Fitting a nanobody to a streptococcal DUF1934 protein

The chemical problem at this site is to cover greasy side chains while accommodating the charges among them. The target, a DUF1934 domain-containing protein from Streptococcus, presents leucines, methionines and phenylalanines on its strands, alongside acidic residues and an arginine. All structures and binding outcomes here are predictions from computer models of the complex, not measurements.

Target sequence: MDIHLRNEIDLDGQIEVVDQQFQVEVKEKDGNLYLIYSNDEAEKVVIKCDEEELVMTRFSTPKSIMRFISGKEAIVTIPTPLGIQHFVTDTKRYQLNRSDQSVQLQYELKGLENQQLFASYDLEISWK

Starting nanobody binder: QVQLVESGGGLVQAGGSLRLSCAASGFTLRLSIVWWYRQAPGKEREWVAAIDSARGRTWYADSVKGRFTISRDNAKNTVYLQMNSLKPEDTAVYYCNVNDFRNLPGPRNYWGQGTQVTVSA

Here is the predicted structure of the unmutated complex.
């Protein structure tokens, strides 16, 4: 079974596409769907999702964690030389389709304090 | 494959200028925050300047404000550090560091190999 991740990244009207495919293990527990794969650097990635939110964890050093909450903001902490910076994922659209085996995410990445847009993202995840 | 290559270092007299480059391959710097650090012999690595390549915002350490300018050239996928009014205290190996926000989840961080800057009295 393969997972396909296609992310369209919009920066001021200029589109960049990141398109990736990996072998995936799919598990379900207590209403949560788990998608488990190794990325192109052999790091484990776990996606945990339900109808309301998706959490994506890359087991790197340090771990990278992003959370997407339907119609809401979620905080992302990024270590920088100026200290830890806080960004938010502002999830504009989130849809888990269990029968089609897909997730659609439309989100913005913004600075927490200044609400300044970094970029807009249209992420489609599918597995089959 | 992701690579960062610094260049433009060298020997310069006090009061002189140098321009450092940090060129990226395997990804675009457009969706990155880029940092310049420096490390003098026997000292800890310290932050110098930063640019949000997406929005063009810049930040500087107090020790270099008014003398150093960070900039970007998206067509060349390169970030520059223009160093003016150089002092012997600016002598160090200069490194670029990139947070690449194309990656999921969260940014991936990369370091260059460094370029030597030596400022003689």
């Amino acid at each position: 079974m393969d997972i396909h991740l296609r992310n369209e990244i919009d920066l001021d009207g200029q589109i960049e596409v990141v398109d990736q495919q990996f072998q995936v293990e799919v598990k379900e527990k207590d209403g949560n769907l788990y998608l488990i794969y190794s990325n192109d650097e052999a790091e484990k990635v776990v996606i945990k999702c339900d109808e309301e939110e998706l959490v994506m964890t890359r087991f790197s050093t340090p771990k990278s964690i992003m959370r997407f909450i339907s119609g809401k903001e979620a905080i992302v902490t990024i270590p920088t030389p100026l200290g830890i910076q806080h960004f938010v994922t502002d999830t504009k659209r989130y849809q888990l389709n269990r029968s089609d085996q897909s997730v659609q995410l439309q989100y913005e990445l913004k600075g927490l304090e200044n609400q300044q847009l970094f970029a807009s993202y249209d992420l489609e995840i599918s597995w089959k | 494959q992701v690579q960062l290559v610094e260049s433009g270092g060298g020997l310069v007299q006090a009061g002189g200028s140098l321009r450092l480059s940090c060129a990226a391959s395997g990804f675009t710097l457009r969706l990155s925050i880029v940092w310049w650090y420096r490390q003098a012999p026997g000292k800890e690595r310290e932050w110098v300047a930063a640019i949000d390549s997406a929005r063009g915002r810049t930040w500087y350490a107090d020790s270099v404000k008014g003398r150093f300018t960070i900039s970007r050239d998206n067509a060349k996928n390169t970030v520059y550090l223009q160093m003016n009014s150089l002092k012997p205290e600016d002598t160090a190996v200069y490194y670029c560091n990139v947070n690449d926000f194309r990656n999921l989840p969260g940014p991936r961080n990369y370091w260059g190999q460094g370029t030597q800057v030596t400022v003689s009295a």

Residues are numbered sequentially along each chain, not by an antibody scheme. Every edit is to the binder, whose recognition loops are CDR1, CDR2 and CDR3. Each step is compared with the running best, initially the starting design.

Step 1. Would arginine 30 to glutamate, alanine 54 to threonine and glycine 106 to threonine make the binder better? In CDR1, Arg30 touches target Leu11, hydrogen-bonds to Gln14 and forms a salt bridge with Glu16. In CDR2, Ala54 meets target Leu11 and Phe118. In CDR3, the Gly106 backbone bonds to target Arg58 and Ser64.

Result: Probably not; predicted binding is worse. Thr54 keeps the same partners, but Thr106 trades its backbone bonds for contact with target Met66. Glu30 loses the salt bridge, and like charges may repel.

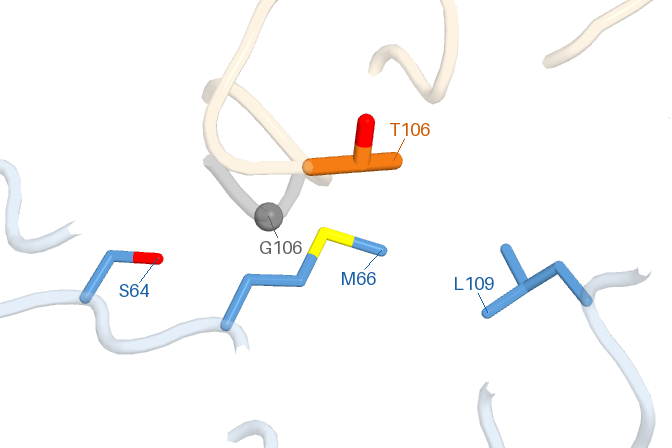
Glycine 106 to threonine near target Ser64, Met66 and Leu109, with the old residue gray, the new orange and the target blue. Dashes in these pictures mark polar contacts in a single prediction; only those that persist from model to model count as bonds in the text.

Step 2. Is binding preserved with serine 32 to isoleucine and arginine 102 to valine? Ser32 in CDR1 grazes target Phe118, and Arg102 in CDR3 pairs with target Glu16.

Result: No, predicted binding is greatly reduced. The model finds no reliable placement for the binder, so there are no contacts to tell which edit matters.

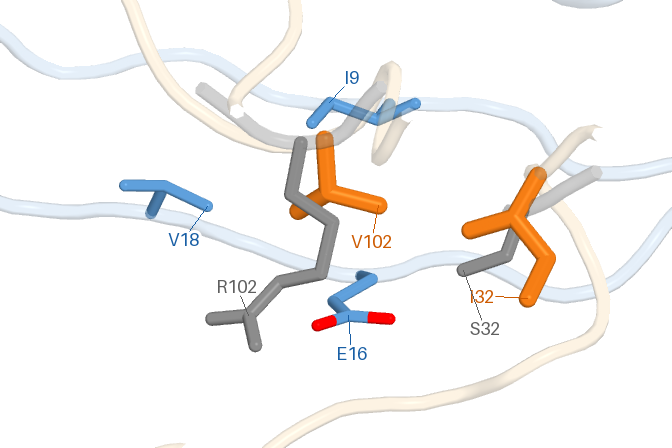
Arginine 102 to valine and serine 32 to isoleucine, with target Ile9, Glu16 and Val18.

Step 3. Do isoleucine 33 to leucine, arginine 55 to threonine and phenylalanine 101 to arginine weaken binding? Ile33 in CDR1 skims target Phe87. Arg55 in CDR2 pairs with target Asp12 and bonds to the backbone of Leu117 and Phe118. Phe101 in CDR3 nestles against target Ile78, Phe87, Leu109 and Phe118.

Result: Yes, in the prediction they do. The binder shifts, Leu33 meets target Phe118, and Thr55 holds nothing steadily. Arg101 finds backbone bonds but leaves target Ile78, Phe87 and Leu109, a greasy cluster that probably suits a ring better than a charge.

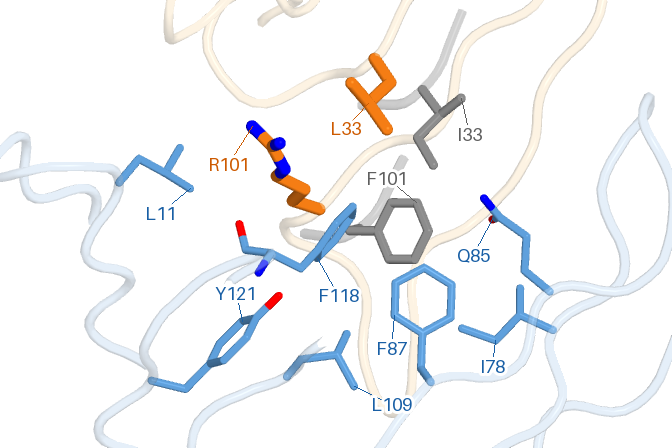
Phenylalanine 101 to arginine and isoleucine 33 to leucine, with target Ile78, Phe87, Leu109 and Phe118.

Step 4. Would leucine 31 to glycine, arginine 55 to glutamate and leucine 104 to phenylalanine improve the binder? Leu31 in CDR1 covers target Ile9 and Leu11, Arg55 pairs with target Asp12, and Leu104 in CDR3 rests on target Met56 and Leu123.

Result: Probably not; the model looks worse. The binder moves, and Phe104 additionally reaches target Leu5. Gly31 has no side chain to pack and Glu55 forfeits the salt bridge, losses that may outweigh that gain.

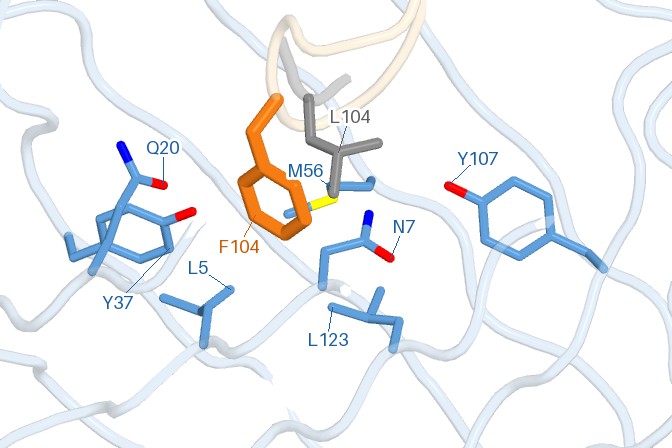
Leucine 104 to phenylalanine among target Leu5, Met56 and Leu123.

Step 5. Is binding preserved with leucine 31 to tyrosine and arginine 108 to tyrosine? Leu31 lies on target Ile9 and Leu11. Arg108 in CDR3 forms salt bridges with target Glu41 and Glu43, though close to the positive Arg58.

Result: No, it is predicted to fall. Tyr31 bonds to target Glu16 but leaves Ile9, while Tyr108 bonds to target Asn39 and leans on Arg58. Neutral hydrogen bonds may not repay the lost salt bridges, and the framework also loses contact with target Pro81 and Leu82.

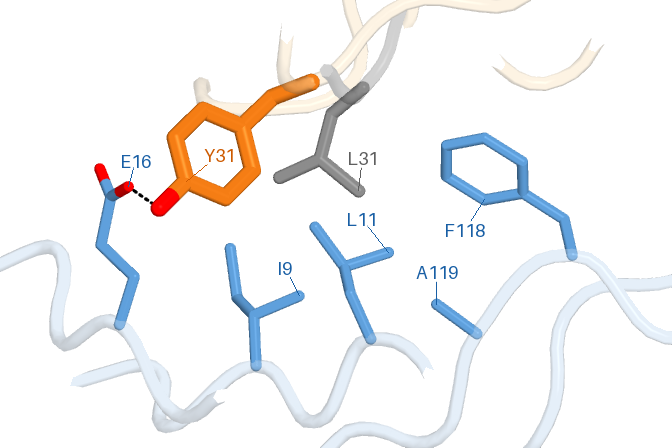
Leucine 31 to tyrosine beside target Ile9, Leu11 and Glu16.

Step 6. Does proline 107 to serine weaken binding? This CDR3 proline touches target Ile78, and its backbone bonds to target Arg58.

Result: Yes, the model says it does. Ser107 only brushes target Arg58, the binder shifts, and its Leu104 leaves target Met56 and Leu123. The proline ring probably holds the loop in shape as well as packing.

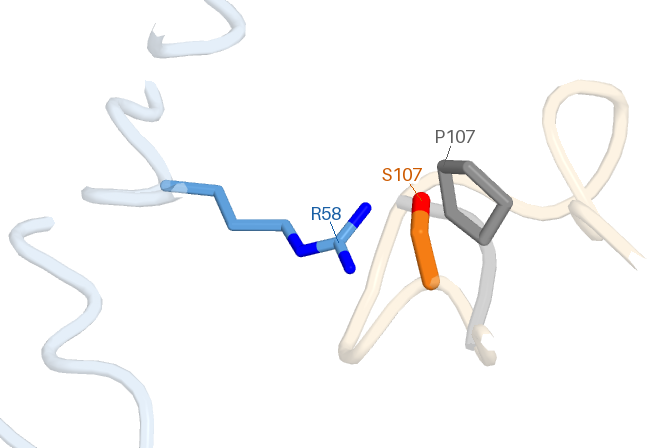
Proline 107 to serine near target Arg58, with the old binder laid onto the new pose.

Step 7. Would asparagine 103 to leucine and leucine 104 to proline make the binder better? Asn103 in CDR3 hardly reaches target Arg58, and Leu104 contacts target Met56 and Leu123.

Result: Probably, yes; predicted binding improves, and both edits enter the running best. Leu103 settles on target Val18 and Gln20, Pro104 meets target Met56 and Met66, and the binder's Arg102 gains a backbone bond to target Asn7. Added nonpolar contact and a stiffer loop could both contribute.

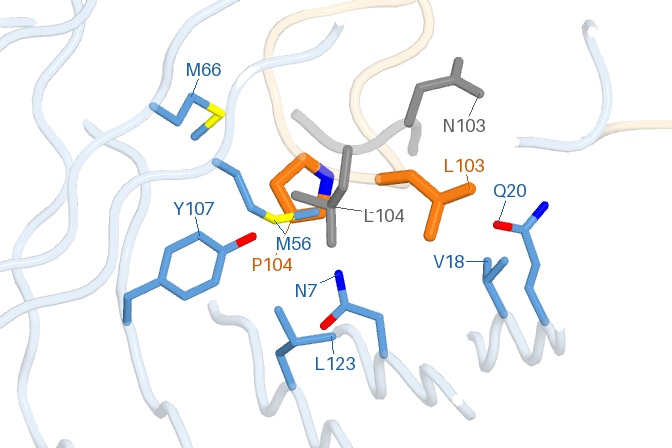
Asparagine 103 to leucine and leucine 104 to proline, with target Val18, Gln20, Met56 and Met66.

Step 8. Is binding preserved with arginine 55 to tyrosine, arginine 57 to glutamine and proline 105 to valine? Arg55 pairs with target Asp12, and Arg57 in CDR2 grazes target Asn114 and Gln116. Pro105 in CDR3 fits against target Met56 through Arg58 and Ser64 through Met66.

Result: No, predicted binding drops sharply. Tyr55 exchanges the salt bridge for packing, and Gln57 stays peripheral. Val105 reaches target Val45 but leaves Thr57, Ile65 and Met66. Neighboring binder residues lose contacts too, suggesting that CDR3 sits less well.

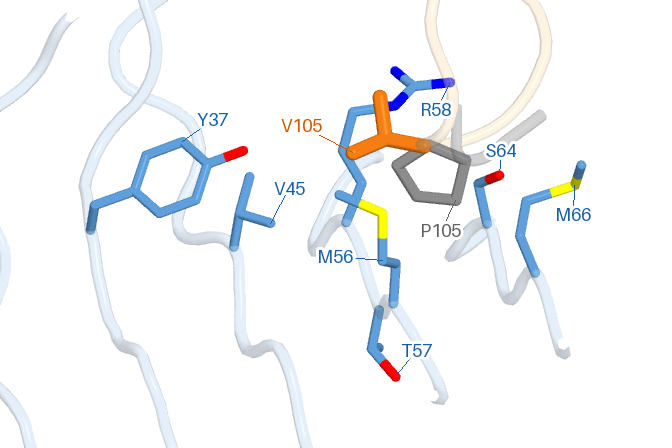
Proline 105 to valine, with target Val45, Met56, Arg58 and Met66.

Step 9. Does proline 104 to arginine weaken binding? Pro104 sits against target Met56 and Met66.

Result: Yes, greatly, by prediction. Arg104 abandons both methionines for a salt bridge with target Asp40. That charge pair appears a poor substitute for filling a hydrophobic spot.

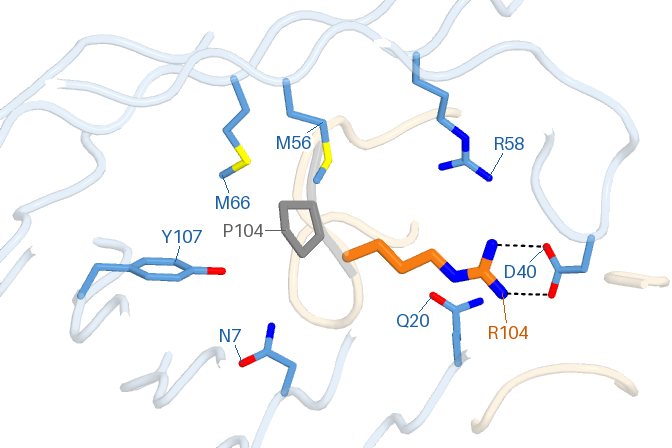
Proline 104 to arginine, with target Asp40, Met56 and Met66.

Step 10. Would arginine 57 to serine, leucine 103 to phenylalanine and glycine 106 to arginine improve the binder? Arg57 skims target Asn114 and Gln116, Leu103 covers target Val18 and Gln20, and Gly106 lightly touches target Arg58, Ser64 and Met66.

Result: Probably not; predicted binding is far worse. Ser57 makes little contact, Phe103 spreads toward target Ile9 and Leu11, and Arg106 pairs with target Asp40. The binder's Pro104 and Pro105 both lose contacts, so the added bulk may displace the loop.

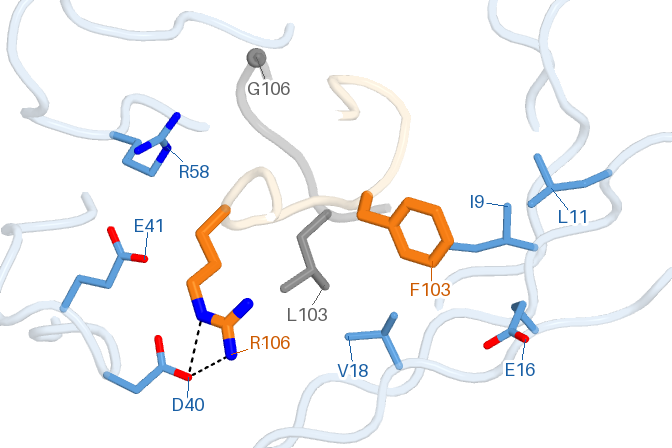
Leucine 103 to phenylalanine and glycine 106 to arginine, with target Ile9, Leu11, Val18 and Asp40.

Step 11. Is binding preserved with leucine 31 to isoleucine? Leu31 now touches target Ile9, Leu11 and Glu16.

Result: Preserved and improved in the prediction, so Ile31 joins the running best. It packs against target Ile9 and Glu16. With no new partner, the contacts do not explain the gain, though branching nearer the backbone might steady CDR1.

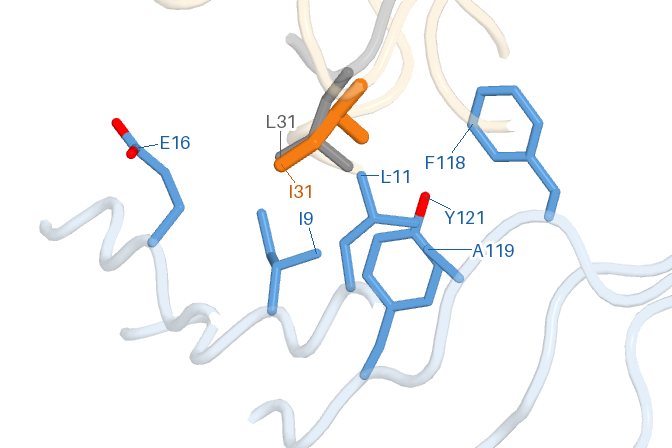
Leucine 31 to isoleucine beside target Ile9, Leu11 and Glu16.

Step 12. Do threonine 28 to glutamate, tryptophan 59 to isoleucine and proline 105 to valine weaken binding? Thr28 in CDR1 touches target Glu16, Trp59 in CDR2 rests on target Leu82, and Pro105 lies between the target strands bearing Met56 and Met66.

Result: Yes, they are predicted to. Glu28 sets an acid against target Glu16, Ile59 scarcely reaches target Leu82, and Val105 again leaves target Met66 and its neighbor Ile65. Any of these could account for the decline.

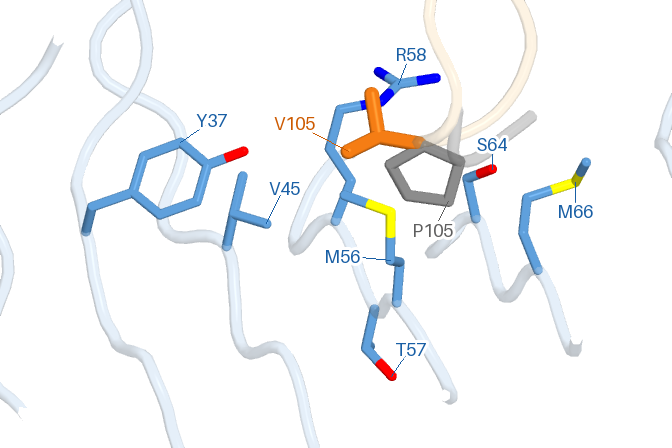
Proline 105 to valine, with target Met56, Thr57, Ser64 and Met66.

Step 13. Would aspartate 52 to asparagine, alanine 54 to proline and asparagine 99 to glutamine make the binder better? In CDR2, Asp52 touches target Phe118, and Ala54 touches target Leu11 and Phe118. Asn99 in CDR3 has no stable partner.

Result: Probably, yes; the prediction improves, and all three enter the running best. Asn52 and Pro54 keep the same partners, Gln99 brushes target Ile78 through Thr80, and the binder's Ile33 gains target Phe118. Removing a charge beside that ring or stiffening CDR2 may help, but no edit is tested alone.

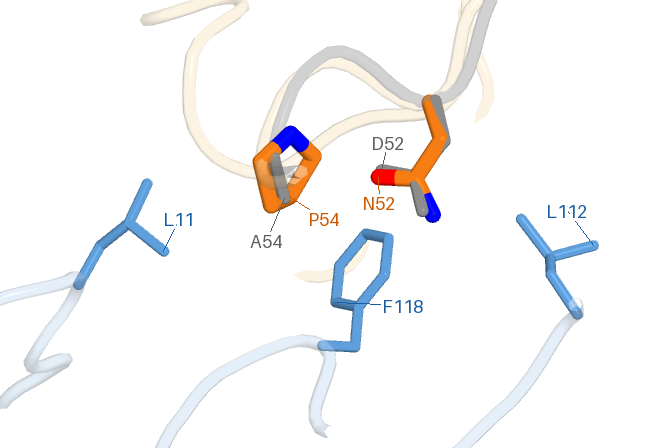
Aspartate 52 to asparagine and alanine 54 to proline, with target Leu11, Leu112 and Phe118.

Step 14. Is binding preserved with arginine 55 to tyrosine and proline 105 to leucine? Arg55 engages target Asp12, Gln116 and the Leu117 backbone. Pro105 spans the target strands bearing Met56 and Met66.

Result: No, the model shows a large reduction. Tyr55 keeps the backbone bond but loses the salt bridge. Leu105, like valine, reaches target Val45 and gives up Thr57, Ile65 and Met66, suggesting that greasiness cannot replace proline's shape.

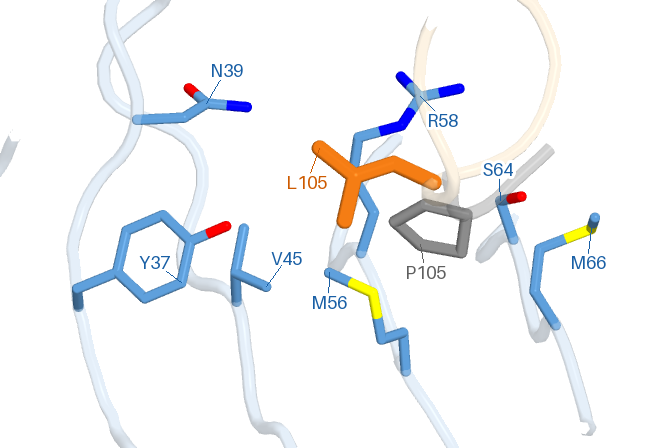
Proline 105 to leucine among target Val45, Met56, Arg58 and Met66.

Step 15. Do isoleucine 31 to tyrosine and tryptophan 35 to leucine weaken binding? Ile31 here contacts target Ile9 and Leu11, while Trp35 in CDR1 covers target Thr80, Pro81 and Leu82.

Result: Yes, predicted binding is much weaker. Tyr31 keeps its partners and adds a bond to the target Gln14 backbone. Leu35 makes no lasting contact, and the binder's Tyr37 loses target Pro81, so uncovering that target loop is the likelier cost.

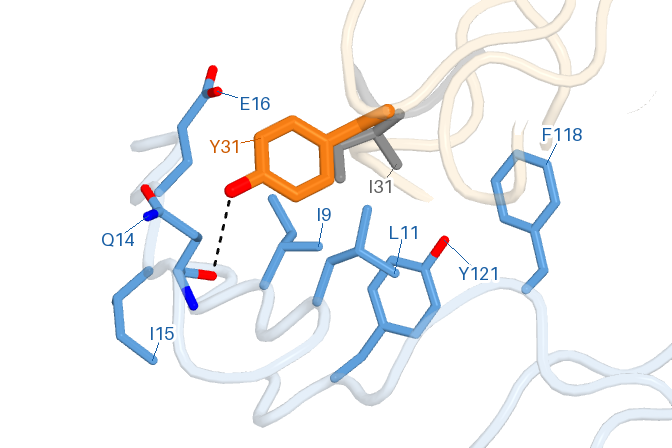
Isoleucine 31 to tyrosine, with target Ile9, Leu11, Gln14 and Glu16.

Step 16. Would arginine 30 to leucine, serine 32 to lysine and proline 107 to arginine improve the binder? Arg30 pairs with target Glu16, Ser32 grazes target Phe118, and Pro107 holds target Arg58 and Ile78.

Result: Probably not; the prediction is far worse, with no trustworthy arrangement of the complex. A lost salt bridge, crowding at binder position 32 or repulsion from target Arg58 are only possibilities.

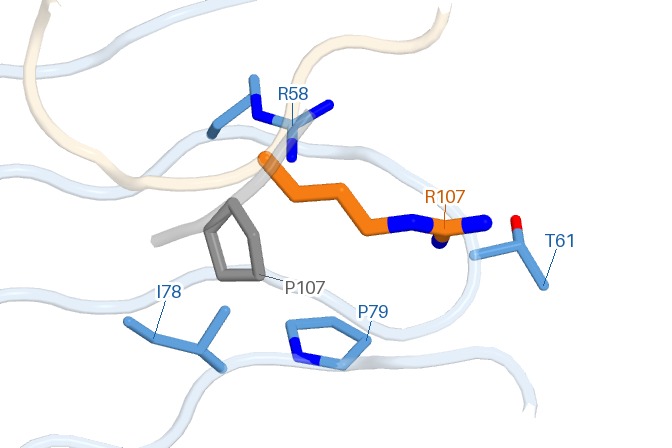
Proline 107 to arginine, with target Arg58, Ile78 and Pro79.

Step 17. Is binding preserved with arginine 30 to histidine and arginine 108 to serine? Arg30 touches target Leu11 and Gln14 and pairs with Glu16. Arg108 now pairs with target Asp40 and Glu41, still close to Arg58.

Result: No, it is reduced in the model. His30 keeps target Leu11 but offers Glu16 only a hydrogen bond, and Ser108 just skims target Arg58. The lost salt bridges probably outweigh any relief from repulsion.

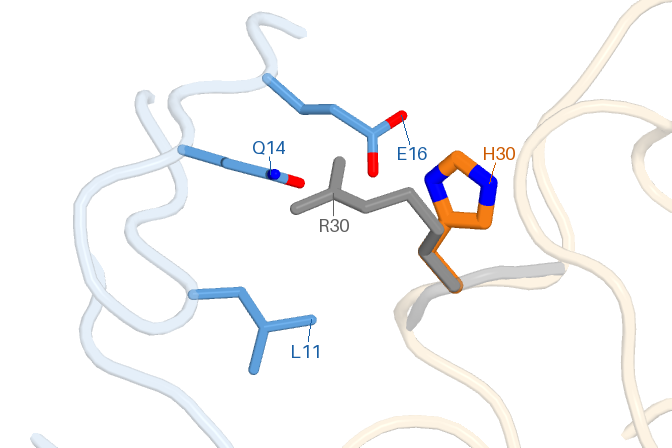
Arginine 30 to histidine beside target Leu11, Gln14 and Glu16.

The overall best is the design from step 13, carrying Ile31, Asn52, Pro54, Gln99, Leu103 and Pro104. It is predicted to bind far better than the start, with a confidently modeled interface.

Final sequence: QVQLVESGGGLVQAGGSLRLSCAASGFTLRISIVWWYRQAPGKEREWVAAINSPRGRTWYADSVKGRFTISRDNAKNTVYLQMNSLKPEDTAVYYCNVQDFRLPPGPRNYWGQGTQVTVSA

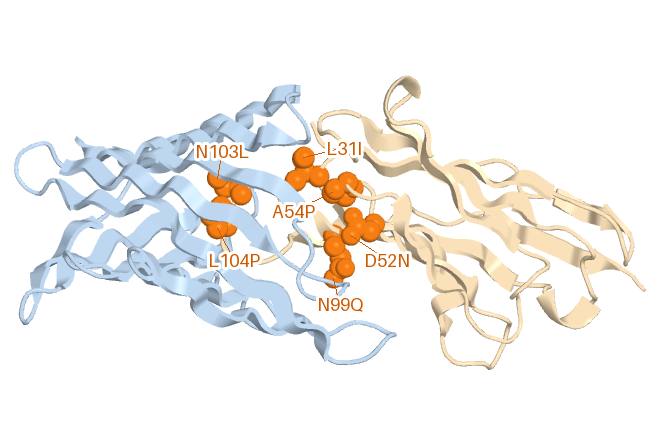
The final complex, with the target pale blue, the binder pale orange and side chains that differ from the start as orange spheres.

The predictions favor a proline-rich CDR3 with nonpolar side chains. Binder Pro104 and Pro105 cover target Met56 and Met66, Pro107 meets target Arg58 and Ile78, Leu103 lies on target Val18, and Phe101 fills the target cluster around Phe87 and Leu109. Elsewhere, they favor isoleucine at binder position 31 against target Ile9 and Leu11, Asn52 and Pro54 against target Phe118, and aromatic Trp35, Tyr37, Trp47 and Trp59 around target Pro81 and Leu82. Arginines at binder positions 30, 55 and 108 suit target Glu16, Asp12 and the Asp40–Glu41 pair, respectively.

The predictions disfavor charge at binder positions 101 and 104, acids facing target acids, replacement of Pro105 or Pro107, and enlargement of Ser32 or Gly106. These preferences are clearest at binder positions 31, 104 and 107, where single edits are tested; the rest are inferred from contacts and grouped edits.